# Mutations at the interface of a nanobody with a possible adhesin/hemolysin

Target, a possible adhesin/hemolysin from Eubacteriales (perhaps a single domain of it): MFESALGYNKSNADVLMKQIYDKLSKSGAIVGKLDQYGQRYTVDMLIEGVNGKVATVRTGWILKTGSNIPELTTIYVK

Starting binder, a 120-residue nanobody (VHH): QVQLQESGGGLVQPGGSLRLSCAASGSISSINIMGWYRQTPGNQRELVATINSNGGTAYADSLKGRFTISRENAENTVYLQMNSLKPEDTAIYYCKYEQILNLLNIGTYWGQGTQVTVSS

Co-folded model of the target and the binder:
Amino acid sequence: MFESALGYNKSNADVLMKQIYDKLSKSGAIVGKLDQYGQRYTVDMLIEGVNGKVATVRTGWILKTGSNIPELTTIYVK
Amino acid sequence: QVQLQESGGGLVQPGGSLRLSCAASGSISSINIMGWYRQTPGNQRELVATINSNGGTAYADSLKGRFTISRENAENTVYLQMNSLKPEDTAIYYCKYEQILNLLNIGTYWGQGTQVTVSS
Repeated sequence: MFESALGYNKSNADVLMKQIYDKLSKSGAIVGKLDQYGQRYTVDMLIEGVNGKVATVRTGWILKTGSNIPELTTIYVK
Repeated sequence: QVQLQESGGGLVQPGGSLRLSCAASGSISSINIMGWYRQTPGNQRELVATINSNGGTAYADSLKGRFTISRENAENTVYLQMNSLKPEDTAIYYCKYEQILNLLNIGTYWGQGTQVTVSS
């Protein structure tokens, strides 16, 4: 749970999402499943909580067929 | 910058075969997706097949079994083997190259297209 691990909830989720997007440019993507719906990627990153704790967060993404904009599909603390 | 050169299109009789190729050159990334799309007048480009840099493949359901995508990574070249061709396969076939430097820096490049015509 993001709140217990890092202190993120609905009221400050924008801070978490900004950190994730800021770190995408610095994080390597691991190629996942490819099917007719698109190409999936996993990006692991260190996320700093508002509570001062740091955890590795696994983010899952899909680049849908016909799109050049990746969409976040999963997110969890490892 | 990436340039794409398609070849292999042409006129073929129903039931025949063609092999398309597309060579990518320029600033090639290690993580990329190559593929083939096709388009008929007045319609959107539709997926035919894609292949990622790890060899994973995907096909449009209606074309599975007749078309096979493959790639030669050392040459950055993708191939589409088209068998048992039907008149409805007539279209312009476009090569697509998608370069992934990171998920905020994705480049998309298209070839000029090659005409495939299936007619008696």

The site spanned a target helix (Leu24, Ser25), a largely hydrophobic strand surface (Val31, Leu34, Gln39, Tyr41, Val43, Trp61, Leu63) and loops carrying Gln36 and Thr65. The binder's third complementarity-determining region (CDR3) covered the helix and adjoining strands, CDR1 and CDR2 met Val31, Leu34 and Gln39, and the framework reached the loops. Residues are numbered sequentially along each chain, without an antibody numbering scheme.

All structures and outcomes were computed rather than measured, and real binding may differ. Each candidate was made from, and compared with, the best design up to that point, called the parent sequence.

## CDR2 and the strand surface

The first candidate carried Asn54Arg, at a CDR2 position that only grazed target Val31. The mutation was predicted to be neutral for binding and was not kept. The arginine lay against Val31 and hydrogen-bonded to its backbone, but the cost of ordering a long, flexible side chain may have offset these contacts.

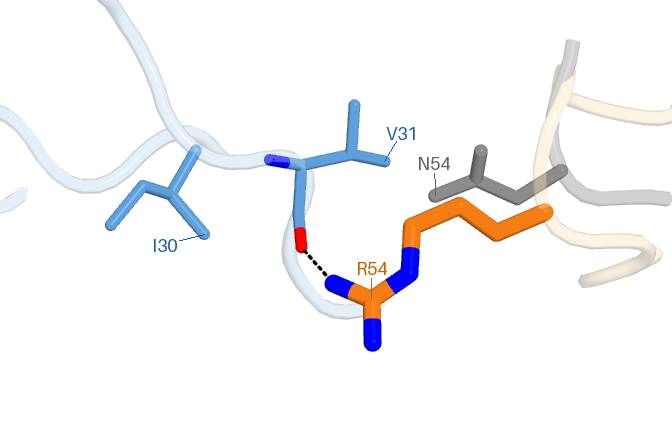
Asn54Arg beside target Ile30 and Val31, with the old side chain in gray, the new one in orange and target residues in blue. In every panel, a dashed line is a polar contact in that particular model; the discussion ignores those that don't recur across predictions.

Thr50Asn replaced a CDR2 threonine in marginal contact with target Leu34. The outcome was a predicted gain in binding, and this candidate became the parent sequence. Asn50 packed against Leu34, and binder Asn54 settled onto target Val31, suggesting that CDR2 sat more closely on the strands.

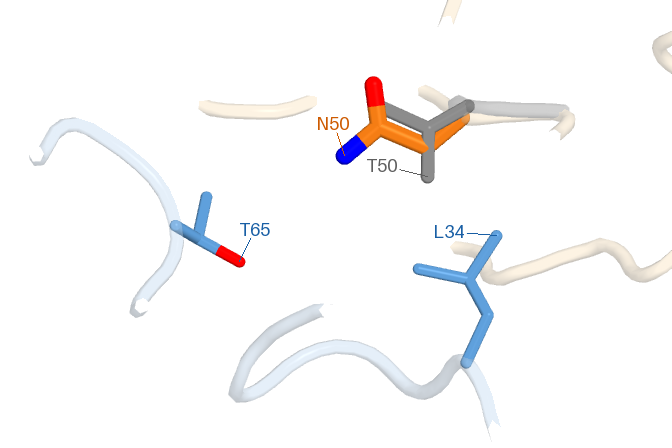
Thr50Asn with target Leu34 and Thr65.

## Around target Leu34, Tyr41 and the Gly66 loop

In CDR3, Lys96Leu removed a lysine that brushed target Gly66. The candidate likely tied with the parent sequence on predicted binding and was set aside. Leu96 made no persistent target contact. Binder Tyr37 gained a hydrogen bond to the Gly66 backbone and binder Ile106 met target Asn68, while binder Asn54 lost its packing on Val31.

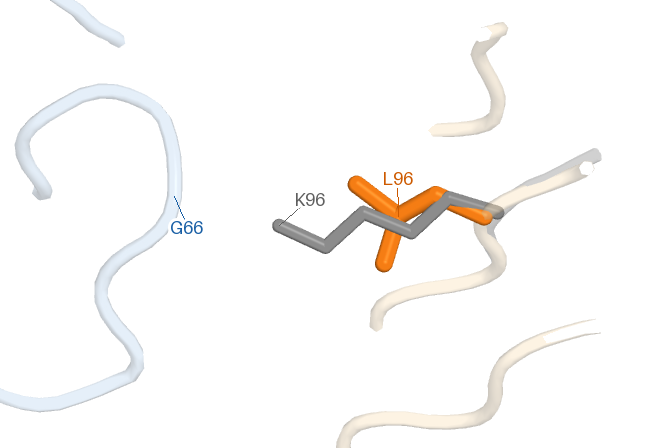
Lys96Leu with target Gly66.

Ile106Phe enlarged a CDR3 residue that rested on target Leu63 and Pro70. Recognition of the target was predicted to deteriorate, so isoleucine stayed. Phenylalanine reached the same partners, but binder Asn54 no longer packed against target Val31. The rigid ring may have fitted this patch less well than a branched aliphatic chain.

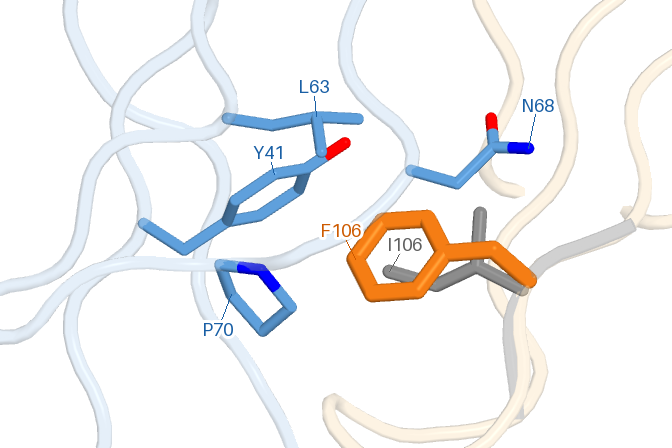
Ile106Phe among target Tyr41, Leu63, Asn68 and Pro70.

Ile100Val shortened a CDR3 side chain that lightly touched target Tyr41. The computed verdict was neutral for binding, and the parent sequence stood. Valine packed against Tyr41, and binder Glu98 against target Leu63, so a slightly smaller hydrophobic residue appeared sufficient.

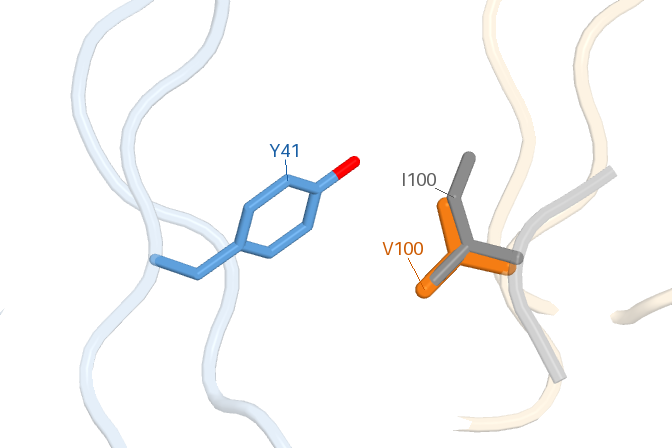
Ile100Val with target Tyr41.

Gly56Ala added a methyl group where CDR2 skimmed target Leu34. The prediction flagged little effect on affinity, and the mutation was dropped. Alanine rested on Leu34 and binder Leu104 on target Ser25, while binder Asn54 loosened from Val31, apparently an even exchange.

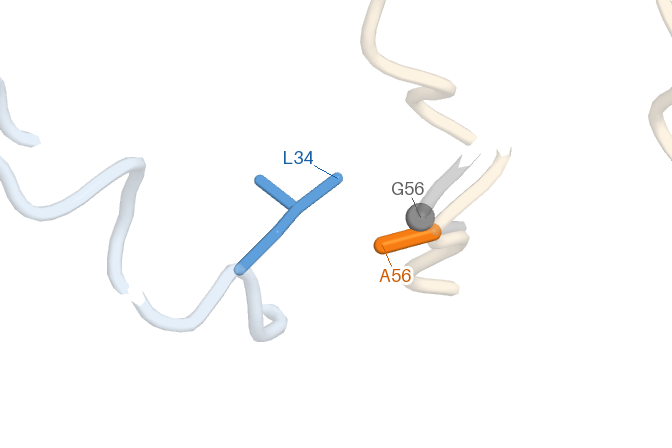
Gly56Ala with target Leu34.

Lys96Arg and Glu98Gln were introduced together in CDR3, where the lysine had grazed target Gly66 and the glutamate had scarcely reached target Leu63, Ser67 and Asn68. The pair was predicted to benefit binding, and both mutations entered the parent sequence.

Arg96 hydrogen-bonded to the backbones of Gly66 and Ser67 and to Asn68. Gln98 packed against Leu63 and bonded to the Ser67 backbone and Asn68. Binder Tyr37 and Thr108 added hydrogen bonds to the same loop. Arginine and glutamine both offer donors suited to exposed carbonyl groups, although this candidate alone could not separate their contributions.

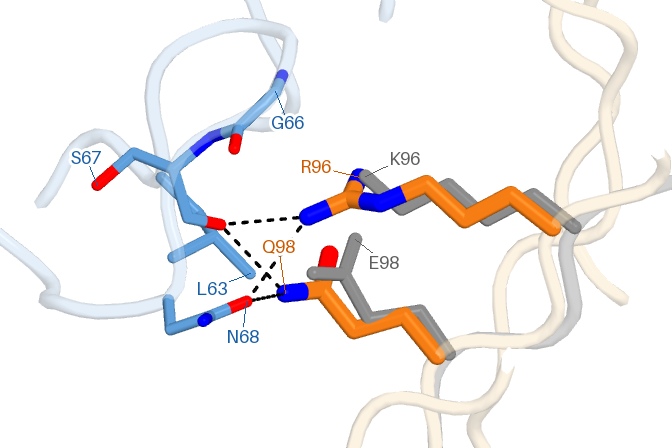
Lys96Arg and Glu98Gln with target Leu63, Gly66, Ser67 and Asn68.

Arg96Leu then replaced the arginine bonded to target Gly66, Ser67 and Asn68. The result was no real change in predicted binding, and arginine was retained. Leu96 had no stable target partner, while binder Leu103 gained contact with target Pro70. The arginine's bonds thus seemed dispensable, making Glu98Gln the likelier source of the preceding gain.

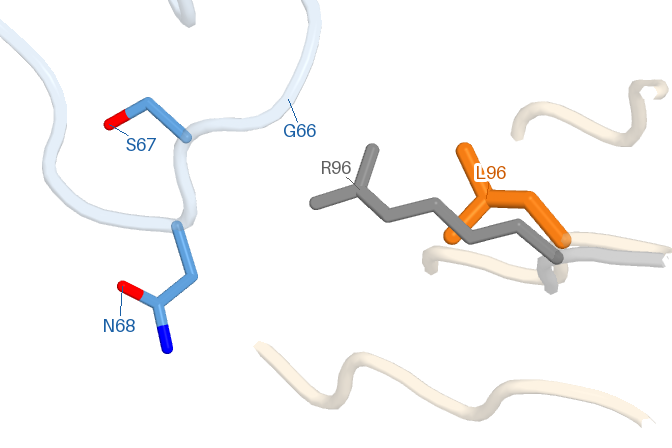
Arg96Leu with target Gly66, Ser67 and Asn68.

Asn50Asp placed a negative charge at the CDR2 position lying against target Leu34. In predicted binding it roughly matched the parent sequence, which was kept. Aspartate preserved the Leu34 contact. In CDR3, contacts with target Leu24 and Pro70 were gained and others with Asn68 and Leu63 were lost. The shape shared by asparagine and aspartate probably mattered more here than charge.

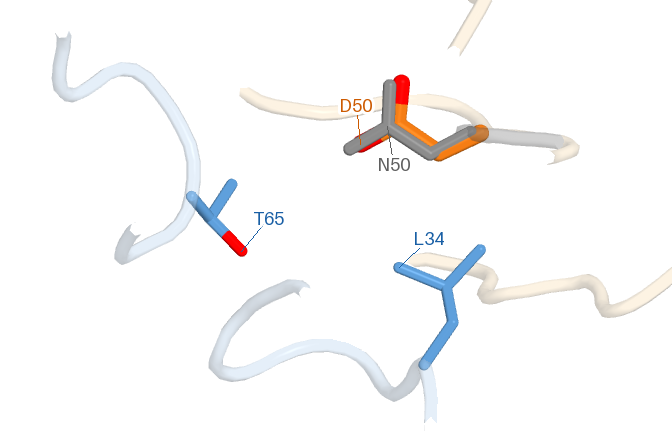
Asn50Asp with target Leu34 and Thr65.

Ile100Asn put a polar residue in place of the CDR3 isoleucine, which in this parent sequence packed against target Tyr41 and Leu63. Recognition was predicted to deteriorate sharply, and the candidate was rejected. Asparagine hydrogen-bonded to Tyr41 but lost the packing, although binder Leu103 gained target Pro70. Since valine had been tolerated, the position appeared to need a nonpolar side chain; the hydrogen bond probably could not repay the cost of stripping water from an amide.

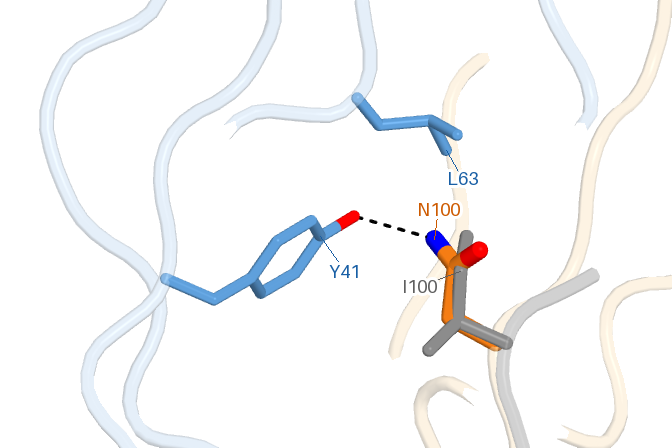
Ile100Asn with target Tyr41 and Leu63.

## Across the strands to the helix and loops

One candidate combined Ile33Met in CDR1 with Gly56Lys in CDR2. The isoleucine had rested on target Gln39, and the glycine had only brushed target Leu34. The pair was computed to be neutral for binding and was not adopted. Met33 kept Gln39, and both new residues reached Leu34. However, binder Asn50 lost Leu34 and binder Arg96 lost its bond to target Asn68, so contacts may simply have been redistributed.

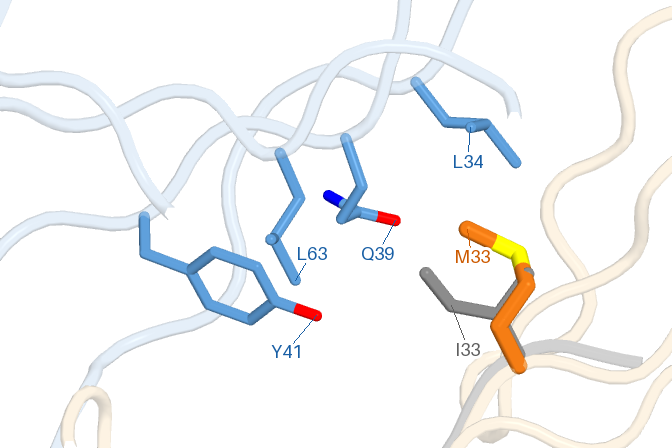
Ile33Met with target Leu34, Gln39, Tyr41 and Leu63.

Ala58Lys was paired with Leu103Ala. The CDR2 alanine had lain against target Leu34 and Asp35, and the CDR3 leucine among target Leu24, Tyr41, Val43 and Trp61. The prediction flagged a loss of affinity, and neither mutation was kept.

Lys58 added contact with target Gln36. Ala103 still touched Leu24, Val43 and Trp61, but exchanged packing against Tyr41 for a hydrogen bond from its own backbone. Binder Ile31 gained target Ala29, and binder Gln98 lost its bond to Asn68. An underfilled hydrophobic pocket was a plausible cause, but neither mutation was tested alone.

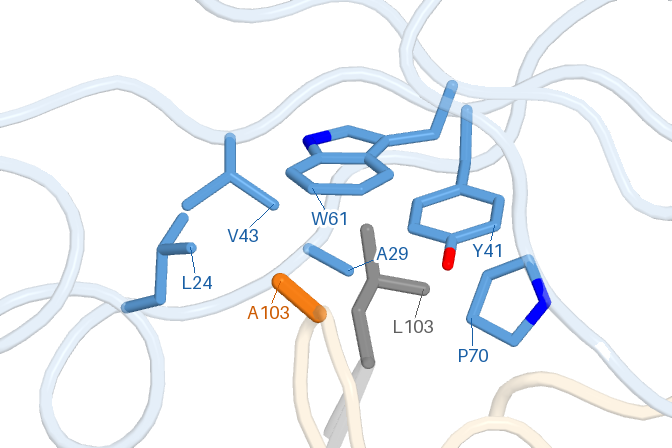
Leu103Ala among target Leu24, Ala29, Tyr41, Val43, Trp61 and Pro70.

Asn102Ser shortened a CDR3 residue that lay against target Ser25 and hydrogen-bonded to its backbone. It was predicted to be neutral for binding, and asparagine remained. Serine kept the packing without the bond, which therefore seemed to contribute little.

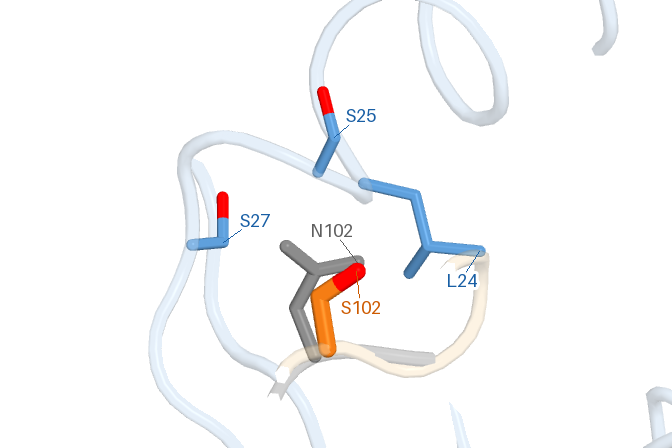
Asn102Ser with target Leu24, Ser25 and Ser27.

Asn54Asp altered the CDR2 residue at the edge of target Val31. Predicted binding did not appreciably change, and the mutation was left out. Aspartate packed against Val31. With arginine also tolerated, this position appeared indifferent to charge.

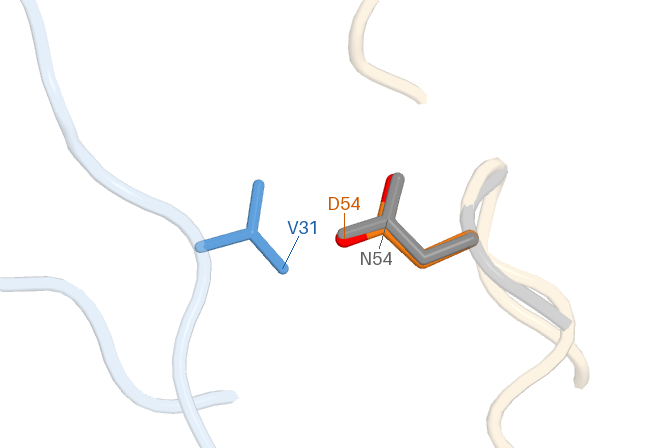
Asn54Asp with target Val31.

Ala58Val and Arg96Lys changed the binder alanine on target Leu34 and Asp35 and the binder arginine bonded to target Gly66, Ser67 and Asn68. The candidate likely tied on computed binding and did not replace the parent sequence. Val58 additionally reached target Gln36, whereas Lys96 only grazed Gly66. Binder Tyr37 lost its bond to Gly66, and binder Asn50 its packing on Leu34. This fitted a tolerant position 96, though the mutations could have offset each other.

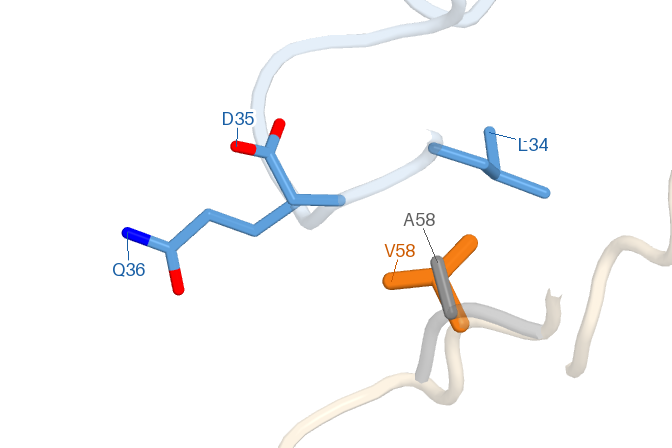
Ala58Val with target Leu34, Asp35 and Gln36.

Gln98Phe replaced the CDR3 glutamine that touched target Leu63 and hydrogen-bonded to Ser67 and Asn68. Recognition was expected to continue essentially unaltered, and glutamine was retained. The ring packed against Leu63, Gly66 and Asn68, while binder Arg96 and Thr108 lost their bonds to Asn68. Packing may have substituted for hydrogen bonding, or the main requirement may have been the absence of glutamate's charge.

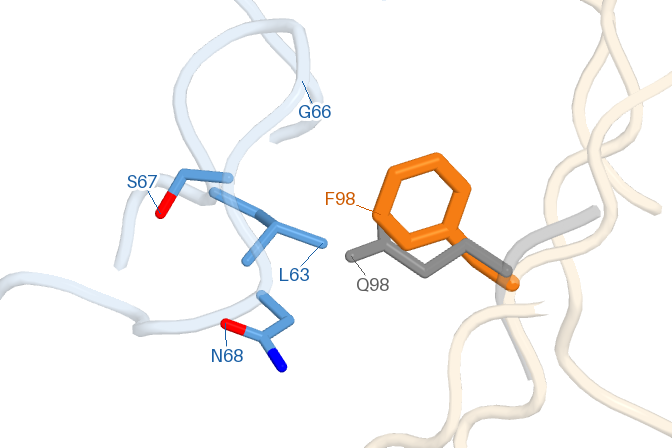
Gln98Phe with target Leu63, Gly66, Ser67 and Asn68.

Ile33Val trimmed the CDR1 residue resting on target Gln39. The mutation was computed to stabilize binding and was carried into the parent sequence. Valine kept the Gln39 contact, and binder Asn102 gained target Leu24. Binder Gln98 lost its contacts with target Leu63 and Asn68, as did binder Leu104 with target Tyr21. These changes did not readily explain the improvement.

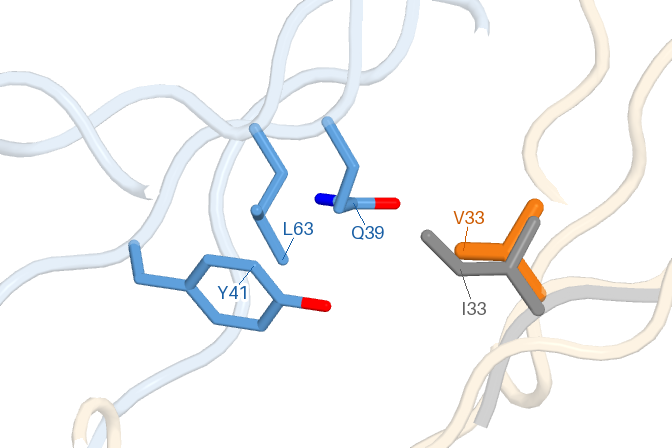
Ile33Val with target Gln39, Tyr41 and Leu63.

## CDR3 at the helix and the Leu63 patch

Leu104Asn exchanged a CDR3 leucine lying on target Leu24 and Ser25 for a polar residue. The prediction pointed to an affinity gain, and the candidate became the parent sequence. Asparagine preserved both contacts and added hydrogen bonds to Ser25 and the backbone of target Tyr21. Unlike at position 100, the amide found polar partners without giving up packing, which probably accounted for the benefit.

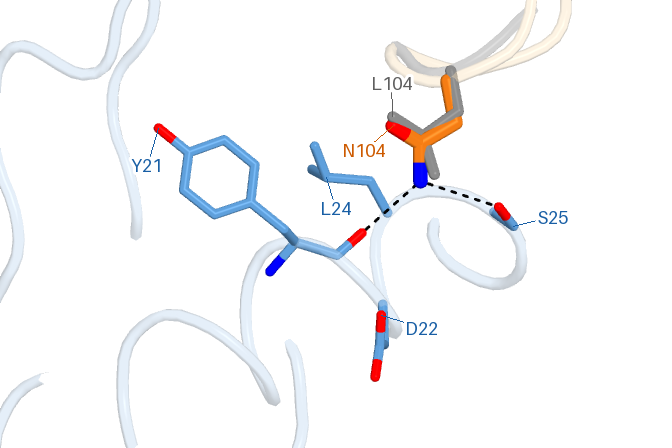
Leu104Asn with target Tyr21, Asp22, Leu24 and Ser25.

Ile106Lys introduced a charge at the CDR3 position packed against target Leu63 and Pro70. It was predicted to be strongly detrimental to binding and was discarded. Lysine held no consistent target contact. Binder Ile31 also lost target Tyr41, and binder Arg96 and Gln98 lost bonds to Asn68 and Ser67, respectively. A charged group was probably unsuited to this nonpolar patch, and losing the isoleucine may have unsettled the wider interface.

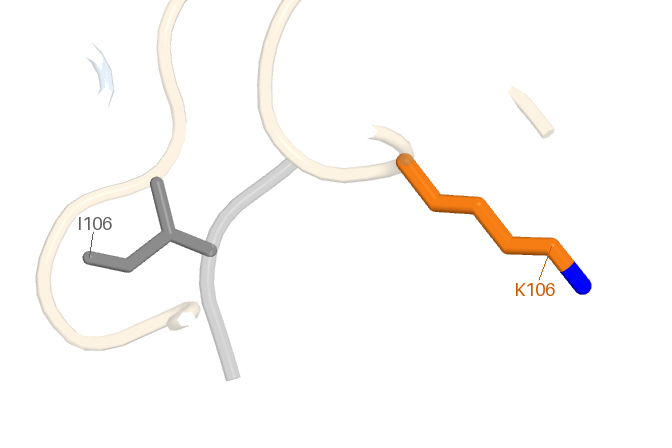
Ile106Lys with the parent binder laid onto the new pose, where no target residue lay close enough to be drawn.

## The interface as a whole

The best design was the Leu104Asn candidate, which also carried Ile33Val, Thr50Asn, Lys96Arg and Glu98Gln. Its predicted binding was far better than that of the starting binder, and its interface was modelled with confidence.

Final binder sequence: QVQLQESGGGLVQPGGSLRLSCAASGSISSINVMGWYRQTPGNQRELVANINSNGGTAYADSLKGRFTISRENAENTVYLQMNSLKPEDTAIYYCRYQQILNLNNIGTYWGQGTQVTVSS

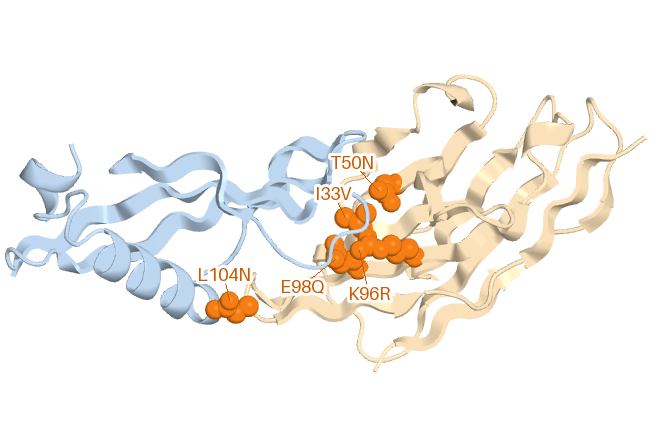
The whole final complex, with the target in pale blue, the binder in pale orange and side chains that differ from the start as orange spheres.

The predictions favored a binder with aliphatic CDR3 residues on the target's hydrophobic strand surface. Position 100 accepted isoleucine or valine against target Tyr41, and position 106 did best with isoleucine against target Leu63 and Pro70. Binder Leu103, among target Leu24, Tyr41, Val43 and Trp61, probably belonged to this core, although the evidence came from a double mutation.

Around that core, the predictions favored asparagine at binder position 104 to bond with the helix, and an uncharged residue at 98, glutamine or phenylalanine, beside the Gly66 loop. They also favored valine at 33 on target Gln39, and asparagine or aspartate at 50 on target Leu34. Binder positions 54, 56, 96 and 102 tolerated the substitutions tried, and extra contacts there did not by themselves improve predicted binding. The changes to avoid were a polar residue at 100, a charged or aromatic residue at 106 and, less certainly, a small one at 103.